How does an antibody grip a surface where small nonpolar side chains and exposed backbone lie among acids and bases? Covering the greasy parts releases water, but each polar group buried along the way needs a new partner. That is the problem at this site on a dinitrogenase iron-molybdenum cofactor biosynthesis protein from a Clostridiaceae bacterium. All the structures and binding changes here come from computation, not experiment.

The target sequence is: MKIAITTSGPSLEDELDKRFGRAETILVYDTDTHFVEVINNAAGAPSGGAGIAAAQRLVDRDVAAVITGQVGPNALRVLEAAGIRLVQGFPGSAKSNLDAFKAGNMGDLQQFVPLHSVK

The starting antibody Fv is: VH: EVKLVESGGGLVKPGGSLKLSCAASGFTISDYRMSWVRQTADKRLEWVASIFLEKYTTYSGSVKGRFTISRDIARNILYLQMSSLRSEDTAMYYCARRPQNGIETGHWGQGTLVTVSS VL: DVVVTQTPLSLPVSLGDQASISCRSSEVDLDLIKRNFLEWYLQKPGQSPKLLIYKASRRAPGVPDRFSGSGSGTDFTLKISRVEAEDLGVYYCFDQLSTDKKFGGGTKLEIK

Co-folded model of the target and the binder:
Amino acid sequence: MKIAITTSGPSLEDELDKRFGRAETILVYDTDTHFVEVINNAAGAPSGGAGIAAAQRLVDRDVAAVITGQVGPNALRVLEAAGIRLVQGFPGSAKSNLDAFKAGNMGDLQQFVPLHSVK
Amino acid sequence: EVKLVESGGGLVKPGGSLKLSCAASGFTISDYRMSWVRQTADKRLEWVASIFLEKYTTYSGSVKGRFTISRDIARNILYLQMSSLRSEDTAMYYCARRPQNGIETGHWGQGTLVTVSS
Amino acid sequence: DVVVTQTPLSLPVSLGDQASISCRSSEVDLDLIKRNFLEWYLQKPGQSPKLLIYKASRRAPGVPDRFSGSGSGTDFTLKISRVEAEDLGVYYCFDQLSTDKKFGGGTKLEIK
């Protein structure tokens, strides 16, 4: 399966970036092949649409889960519709977050703005 | 191997309460978007509620304020707490694991019948 | 409020016929979000619904290739290229991207 990590740079040694839509890069790790695809997430993003664009990139790549820290309401709507699991990242390298995820040591995203939480 | 078993249905008077359970096996419910869907006697399907994250729950307008979806991750159980029940809530209630990106799976239980009648 | 309109409500066929079922969503703001999160279900008599198609066009595991889904935006179609007896039952579309996730009213596929 494919796991995404929002990062400050293109390497597994670069830091997790907590900002889903505004992170400079997204790393997509394939657990079967161990290949890492680097997605440039910063270029060309329209104001207010960066989160949707990031979410759509993960949908198109068949990403099953994303390790990140904060997700806005528009991105959350797309990620929820696709059923992409949202995993709470912690400060540290993308590699350390990935290793913790593979060990089963990570939980649900804690910081998000739901669109439909009003009763 | 994936299995969803609903329970807790029954006969209840209008204004009453009922708590449905869905025991999941063969997968971890926190990895998936889980939903309750109901089917009335005329065979119409109605989405009732979904849980995507512990604090990201959504409800149909017909049940908002009366029903609460929740889960017990340690026991791998999905719940639907129903209150202020009405005759139009009479239906077969299904627990469903929703299709998920990159995994290509969806699964429904066999349902539990809820009858709201005086 | 989203309305999901499914047509026809009843579809009598002979075995081997092609069948086509339409699903239309009344969603107002489609430009922000790709509308390819439509699902198709089949419910056979005495069974719970089973997933046929997700993301508008992707077949669920084990679904025969005679089933195909198409469409985007507000208009979606399920086609069955050659109807078999095991295909009989009620078909539902499900629009899960709207604020109130909605099923279509159903289409009963039955023998003439």

Numbering runs sequentially along each chain. Antibody residues carry HC for heavy chain or LC for light chain, and unmarked residues are the target's. Each step is compared with the running best, initially the starting design.

We begin with HC Arg33Lys, HC Tyr56His and LC Phe37Tyr. The arginine forms a salt bridge with Glu80, the tyrosine lies against Leu76, Glu80, Phe112 and Pro114, and the phenylalanine covers Val59, Val78, Ala81 and Ala82. This variant is predicted to bind far more weakly. No reliable pose emerges, although a hydroxyl among those valines and alanines could plausibly be costly.

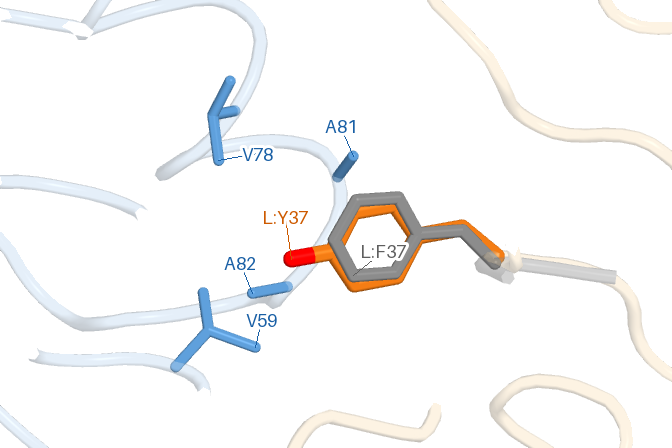
LC Phe37Tyr is overlaid on the earlier pose near Val59, Val78, Ala81 and Ala82, with the old side chain gray, the new one orange and the target blue. In every panel, a dashed line is a polar contact in that particular model; the discussion ignores those that don't recur across predictions.

Next come HC Thr58Gly, HC Asn101Gly and LC Ile33Val. The threonine has no steady contact, the isoleucine touches Val78, and the asparagine hydrogen-bonds to the backbone of Leu58, Val59 and Val63. The combination is computed to be strongly unfavorable. Its pose is uncertain, but glycine has no side chain to make those hydrogen bonds, a likely contributor.

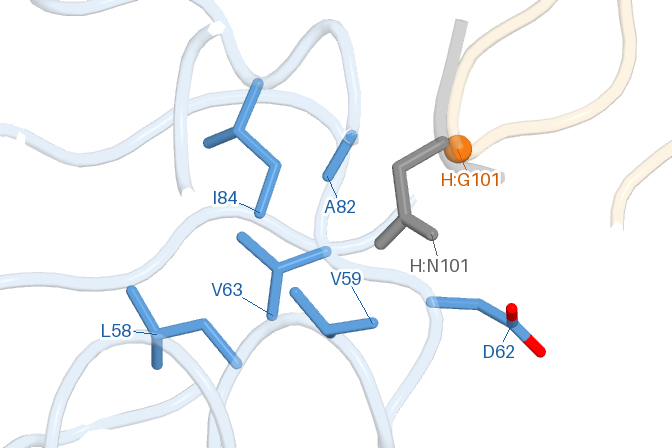
HC Asn101Gly is shown with Leu58, Val59, Asp62 and Val63.

HC Thr57Leu and LC Thr99Leu replace threonines with no lasting target contact. The pair is predicted to boost binding, and both replacements enter the running best. HC Leu57 stays clear of the target, while LC Leu99 settles against Arg77. Arginine's hydrocarbon stem can partner a leucine, which may explain the gain.

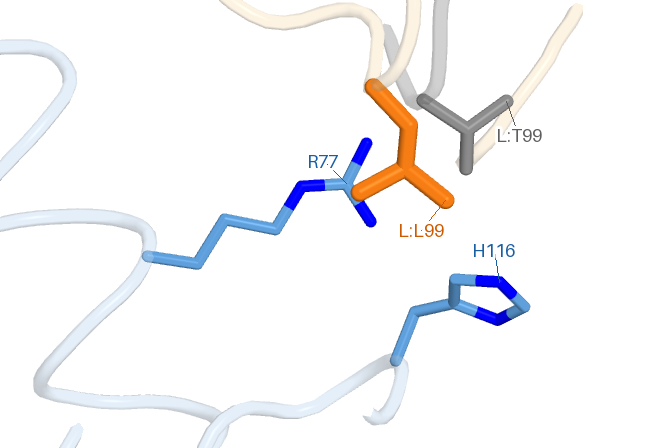
LC Thr99Leu appears beside Arg77 and His116.

Now consider HC Phe52Ser and HC Lys55Gly. The ring, in CDR-H2, rests on Leu76, Leu79, Glu80, Ile84 and Leu86, whereas the lysine grazes Phe112. This design is predicted to bind much worse. The serine only brushes Glu80, and HC Arg33 loses its salt bridge. Serine is probably too small to cover this hydrophobic patch.

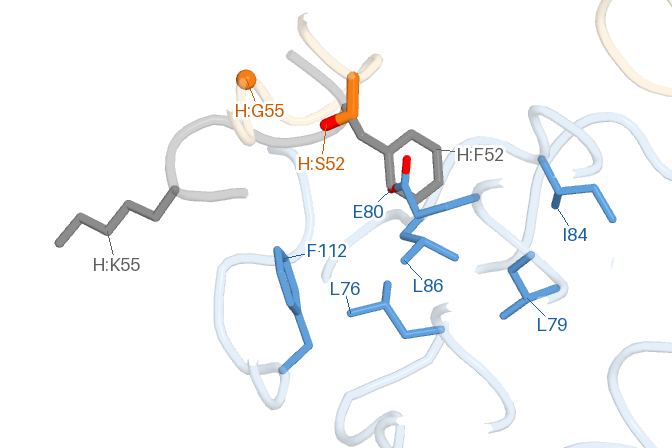
HC Phe52Ser and HC Lys55Gly are drawn with Leu76, Glu80, Leu86 and Phe112.

In HC Leu53Thr with HC Thr58Ser, the original leucine touches Leu86, Asp108 and Phe112, and the original threonine just reaches Val118. The step is predicted to diminish binding. HC Ser58 meets His116, but HC Thr53 no longer reaches Leu86, and HC Glu54 loses a backbone hydrogen bond to Asp108. Leucine's nonpolar reach seems useful here.

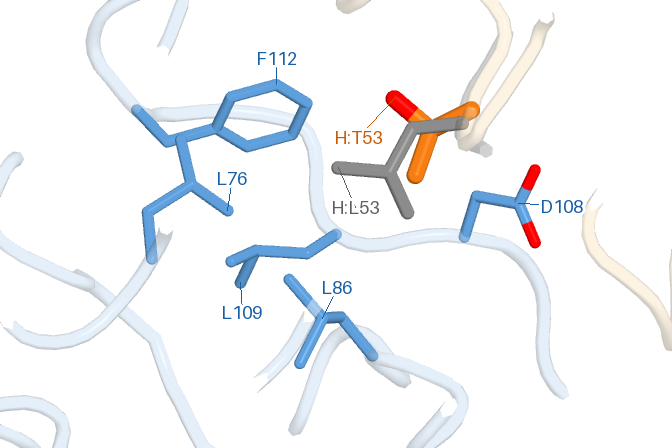
HC Leu53Thr is shown near Leu86, Asp108 and Phe112.

We turn to HC Phe52Leu, HC Ile103Tyr and LC Arg58Tyr. These alter the ring on the leucine-rich patch, an isoleucine against Ala64, and an arginine paired with Asp62. Together they are computed to be highly unfavorable. Without a dependable pose the cause stays open, though tyrosine cannot supply the arginine's charge.

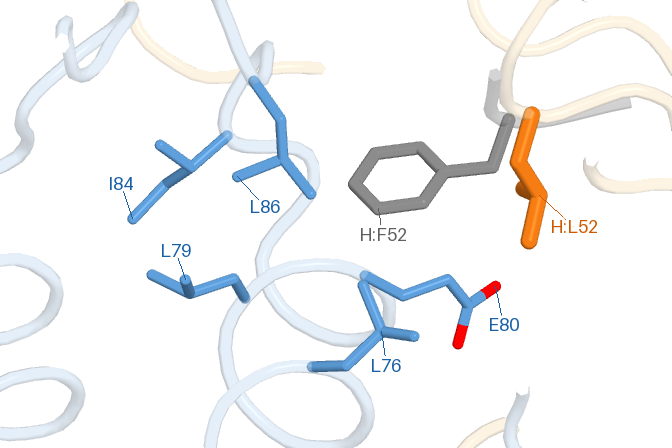
HC Phe52Leu sits among Leu76, Leu79, Ile84 and Leu86.

HC Leu57Ile changes a residue with no steady contact, and HC Gly102Leu changes a CDR-H3 glycine that skims Asp62. The result is predicted to bind far more weakly. The complex cannot be placed with confidence; perhaps a side chain at HC position 102 crowds the target or distorts the loop.

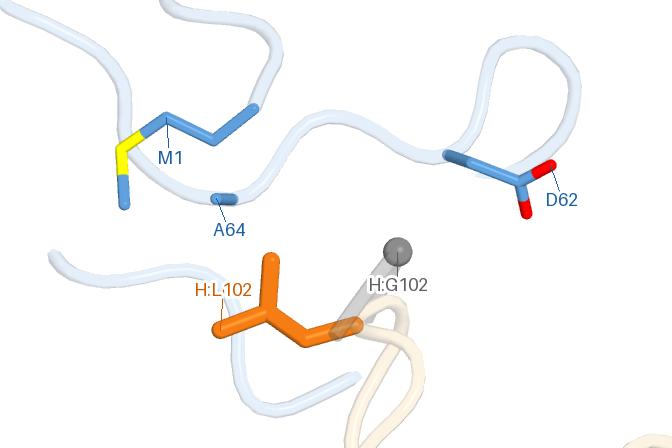
HC Gly102Leu appears with Met1, Asp62 and Ala64.

The following step combines HC Gln100Glu, LC Arg58Lys and LC Lys101Asn. The glutamine contacts Gly83, while the arginine and lysine form salt bridges with Asp62 and Glu80, respectively. These replacements are predicted to diminish binding sharply. No trustworthy pose results, but adding an acid and removing a base may be a poor match for those target carboxylates.

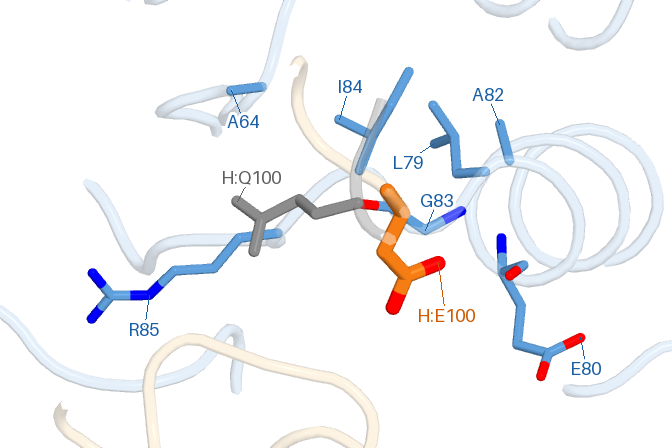
HC Gln100Glu is overlaid on the earlier pose near Ala64, Ala82 and Gly83.

HC Phe52Met revisits the ring on the hydrophobic patch, alongside LC Leu32Asp, whose leucine leans on Arg77. This variant is predicted to bind about as well as the running best, which stays in place. Methionine keeps only Glu80 and Leu86, and the aspartate finds no steady partner. HC Asn101 gains a hydrogen bond to the Leu58 backbone, possibly offsetting the lost packing.

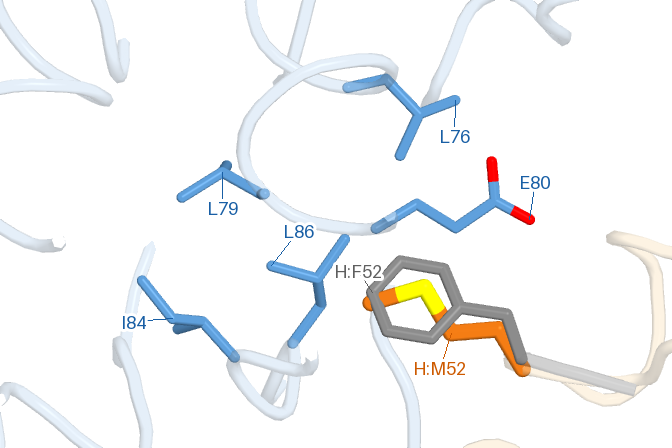
HC Phe52Met is drawn with Leu76, Glu80, Ile84 and Leu86.

Now take HC Arg33Tyr, LC Asp31Pro and LC Arg35Val. The HC arginine binds Glu80 by a salt bridge and also hydrogen-bonds to backbone; the aspartate has no steady contact; the LC arginine hydrogen-bonds to Gln56. The design is predicted to bind more tightly and becomes the running best. HC Tyr33 and HC Tyr56 both now hydrogen-bond to Glu80, LC Val35 touches Val59, and the proline stays off the target. Neutral donors and extra nonpolar contact apparently can compensate for the salt bridge.

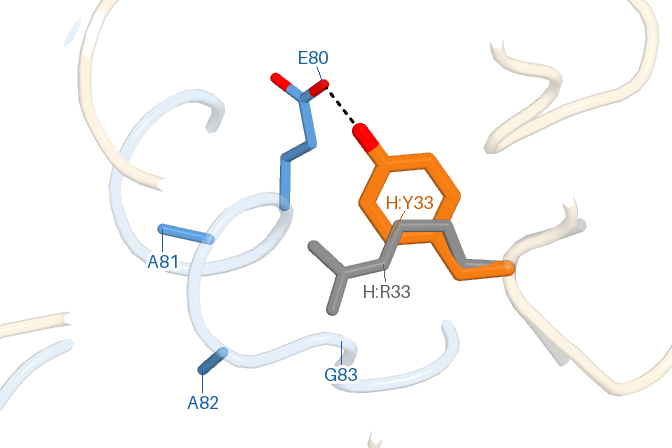
HC Arg33Tyr is shown beside Glu80 and Ala81.

With HC Glu54Asn and LC Phe37Leu, we change a residue whose backbone hydrogen-bonds to Asp108 and a ring covering Val78, Ala81 and Ala82. The pair is computed to be unfavorable. The asparagine barely reaches Asp108, the leucine keeps only the alanines, and HC Asp31 loses its salt bridge with Arg85. Any of these losses could contribute.

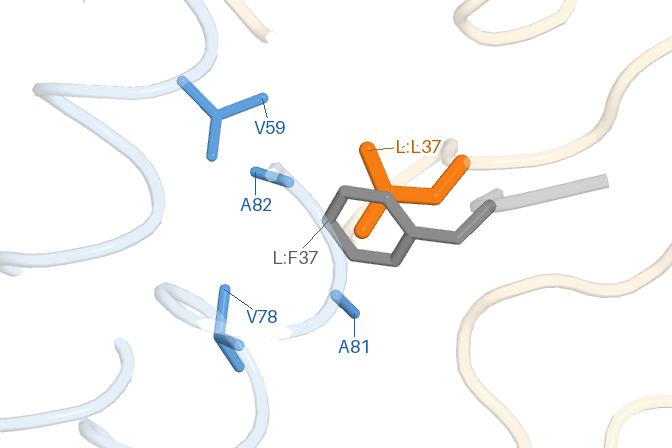
LC Phe37Leu appears with Val59, Val78, Ala81 and Ala82.

LC Phe37Leu returns, accompanied by HC Phe52Tyr and HC Gln100Asn. The LC ring covers Val78 and the alanines, the HC ring fills the leucine-rich patch, and the glutamine now hydrogen-bonds to the Ala64 backbone. This design is predicted to bind better, and all three replacements carry forward. HC Tyr52 retains much of the packing and adds hydrogen bonds to the backbone of Leu79, Glu80 and Ile84. HC Asn100 links the backbones of Ala64 and Gly83. Since LC Leu37 again touches only the alanines and also appeared in the preceding setback, these new bonds are the likelier explanation.

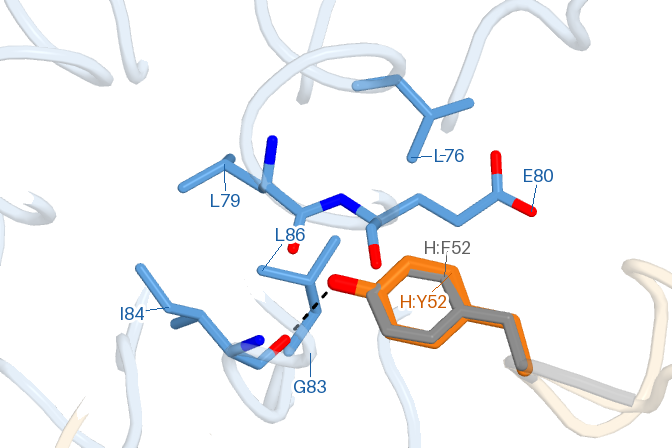
HC Phe52Tyr is drawn with Leu79, Glu80, Ile84 and Leu86.

Next are HC Gly102Phe, LC Leu37Trp and LC Asp100Trp. The glycine grazes Asp62, Val63 and Ala64, the leucine touches Ala81 and Ala82, and the aspartate has no regular partner. The set is predicted to bind much worse. HC Phe102 makes broad contact and LC Trp37 keeps the alanines, while LC Trp100 finds nothing. Meanwhile HC Tyr52 loses Ile84 and HC Tyr56 loses its bond to Glu80, suggesting that added bulk disturbs the fit.

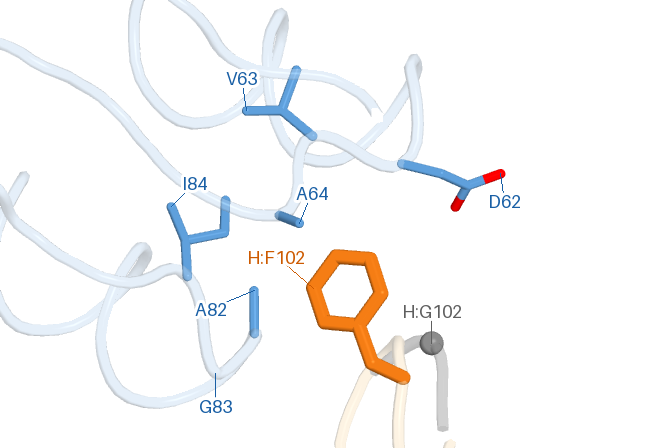
HC Gly102Phe is shown near Asp62, Val63 and Ala64, with the old binder overlaid on the new pose.

HC Asn100Ala and LC Arg58Lys alter the link to the Ala64 and Gly83 backbones and a salt bridge with Asp62. The step is predicted to diminish binding greatly. Lysine preserves the salt bridge, whereas alanine merely brushes Ala82 and Gly83, so the missing amide is the stronger suspect.

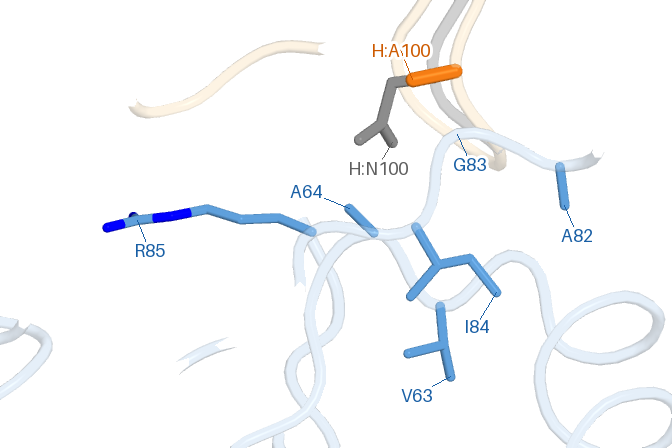
HC Asn100Ala appears with Ala64, Ala82 and Gly83.

Then we have HC Tyr52Ser, HC Lys55Gly and HC Ile103Val. The tyrosine both packs and bonds to backbone, the lysine skims Gln110 and Phe112, and the isoleucine touches Met1 and Ala64. This variant is predicted to bind far more weakly. Serine hydrogen-bonds to Glu80, but the glycine and valine make no steady contact. A hydroxyl alone seems unable to stand in for the ring, although both serine variants also carry HC Gly55.

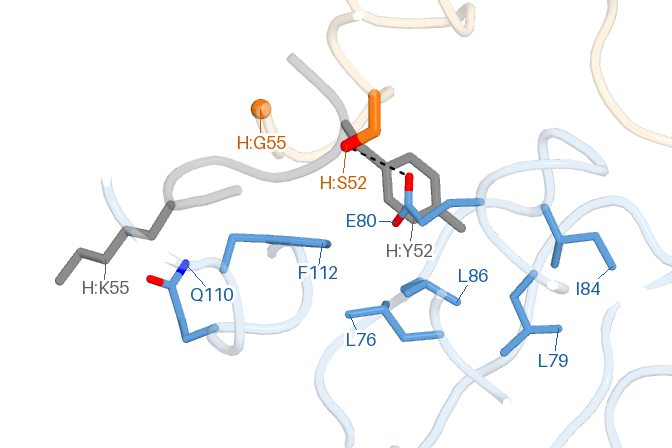
HC Tyr52Ser and HC Lys55Gly are drawn with Leu79, Glu80, Ile84 and Phe112.

HC Tyr33His, HC Asn100Gly and HC Asn101Asp replace a hydrogen-bond partner of Glu80 and the two asparagines that engage target backbone. The combination is computed to be strongly unfavorable. Histidine bonds to the Glu80 backbone instead, and the asparagines' hydrogen bonds disappear. Aspartate cannot donate as asparagine does, and it sits close to Asp62, where repulsion is likely.

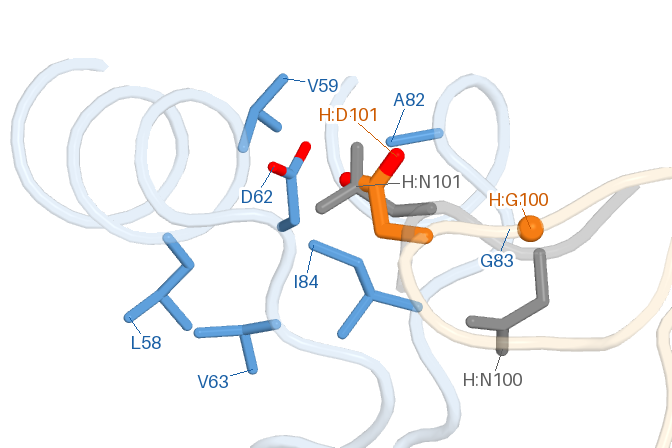
HC Asn101Asp and HC Asn100Gly are shown with Leu58, Val59, Asp62 and Gly83.

The best design overall carries HC Arg33Tyr, HC Phe52Tyr, HC Thr57Leu and HC Gln100Asn, with LC Asp31Pro, LC Arg35Val, LC Phe37Leu and LC Thr99Leu. It is predicted to bind far more tightly than the start, with a confidently modelled interface.

Its sequence is: VH: EVKLVESGGGLVKPGGSLKLSCAASGFTISDYYMSWVRQTADKRLEWVASIYLEKYLTYSGSVKGRFTISRDIARNILYLQMSSLRSEDTAMYYCARRPNNGIETGHWGQGTLVTVSS VL: DVVVTQTPLSLPVSLGDQASISCRSSEVDLPLIKVNLLEWYLQKPGQSPKLLIYKASRRAPGVPDRFSGSGSGTDFTLKISRVEAEDLGVYYCFDQLSLDKKFGGGTKLEIK

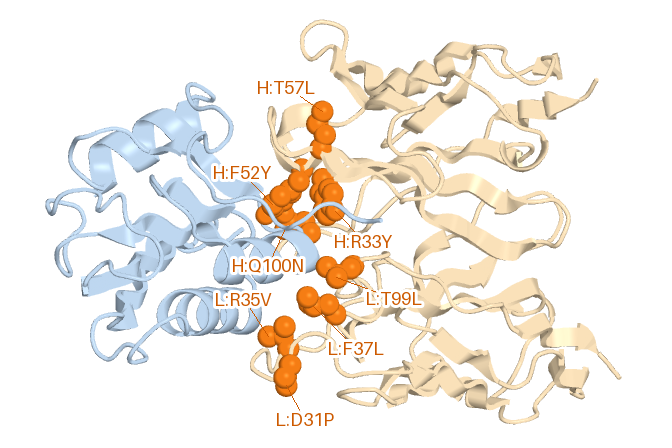
The final complex shows the target in pale blue, the binder in pale orange, and side chains that differ from the start as orange spheres.

So what does this target want? Replacements came in groups, so individual preferences remain inferences. The predictions favor a large side chain at HC position 52, preferably tyrosine, which covers nonpolar surface and reaches backbone, with HC Leu53 beside it on Leu86. They favor asparagines at HC positions 100 and 101 for backbone hydrogen bonds, and tyrosines at HC positions 33 and 56 around Glu80.

Nonpolar LC Val35, LC Leu37 and LC Leu99 suit Val59, the alanines and Arg77, respectively. The best design also keeps complementary charges: LC Lys55 and LC Arg58 at Asp62, LC Lys101 at Glu80, HC Asp31 at Arg85, and HC Arg71 at Asp108. The predictions argue against shrinking HC position 52 to serine, stripping the CDR-H3 amides or turning them into acids, and adding bulk at HC Gly102 or LC position 37.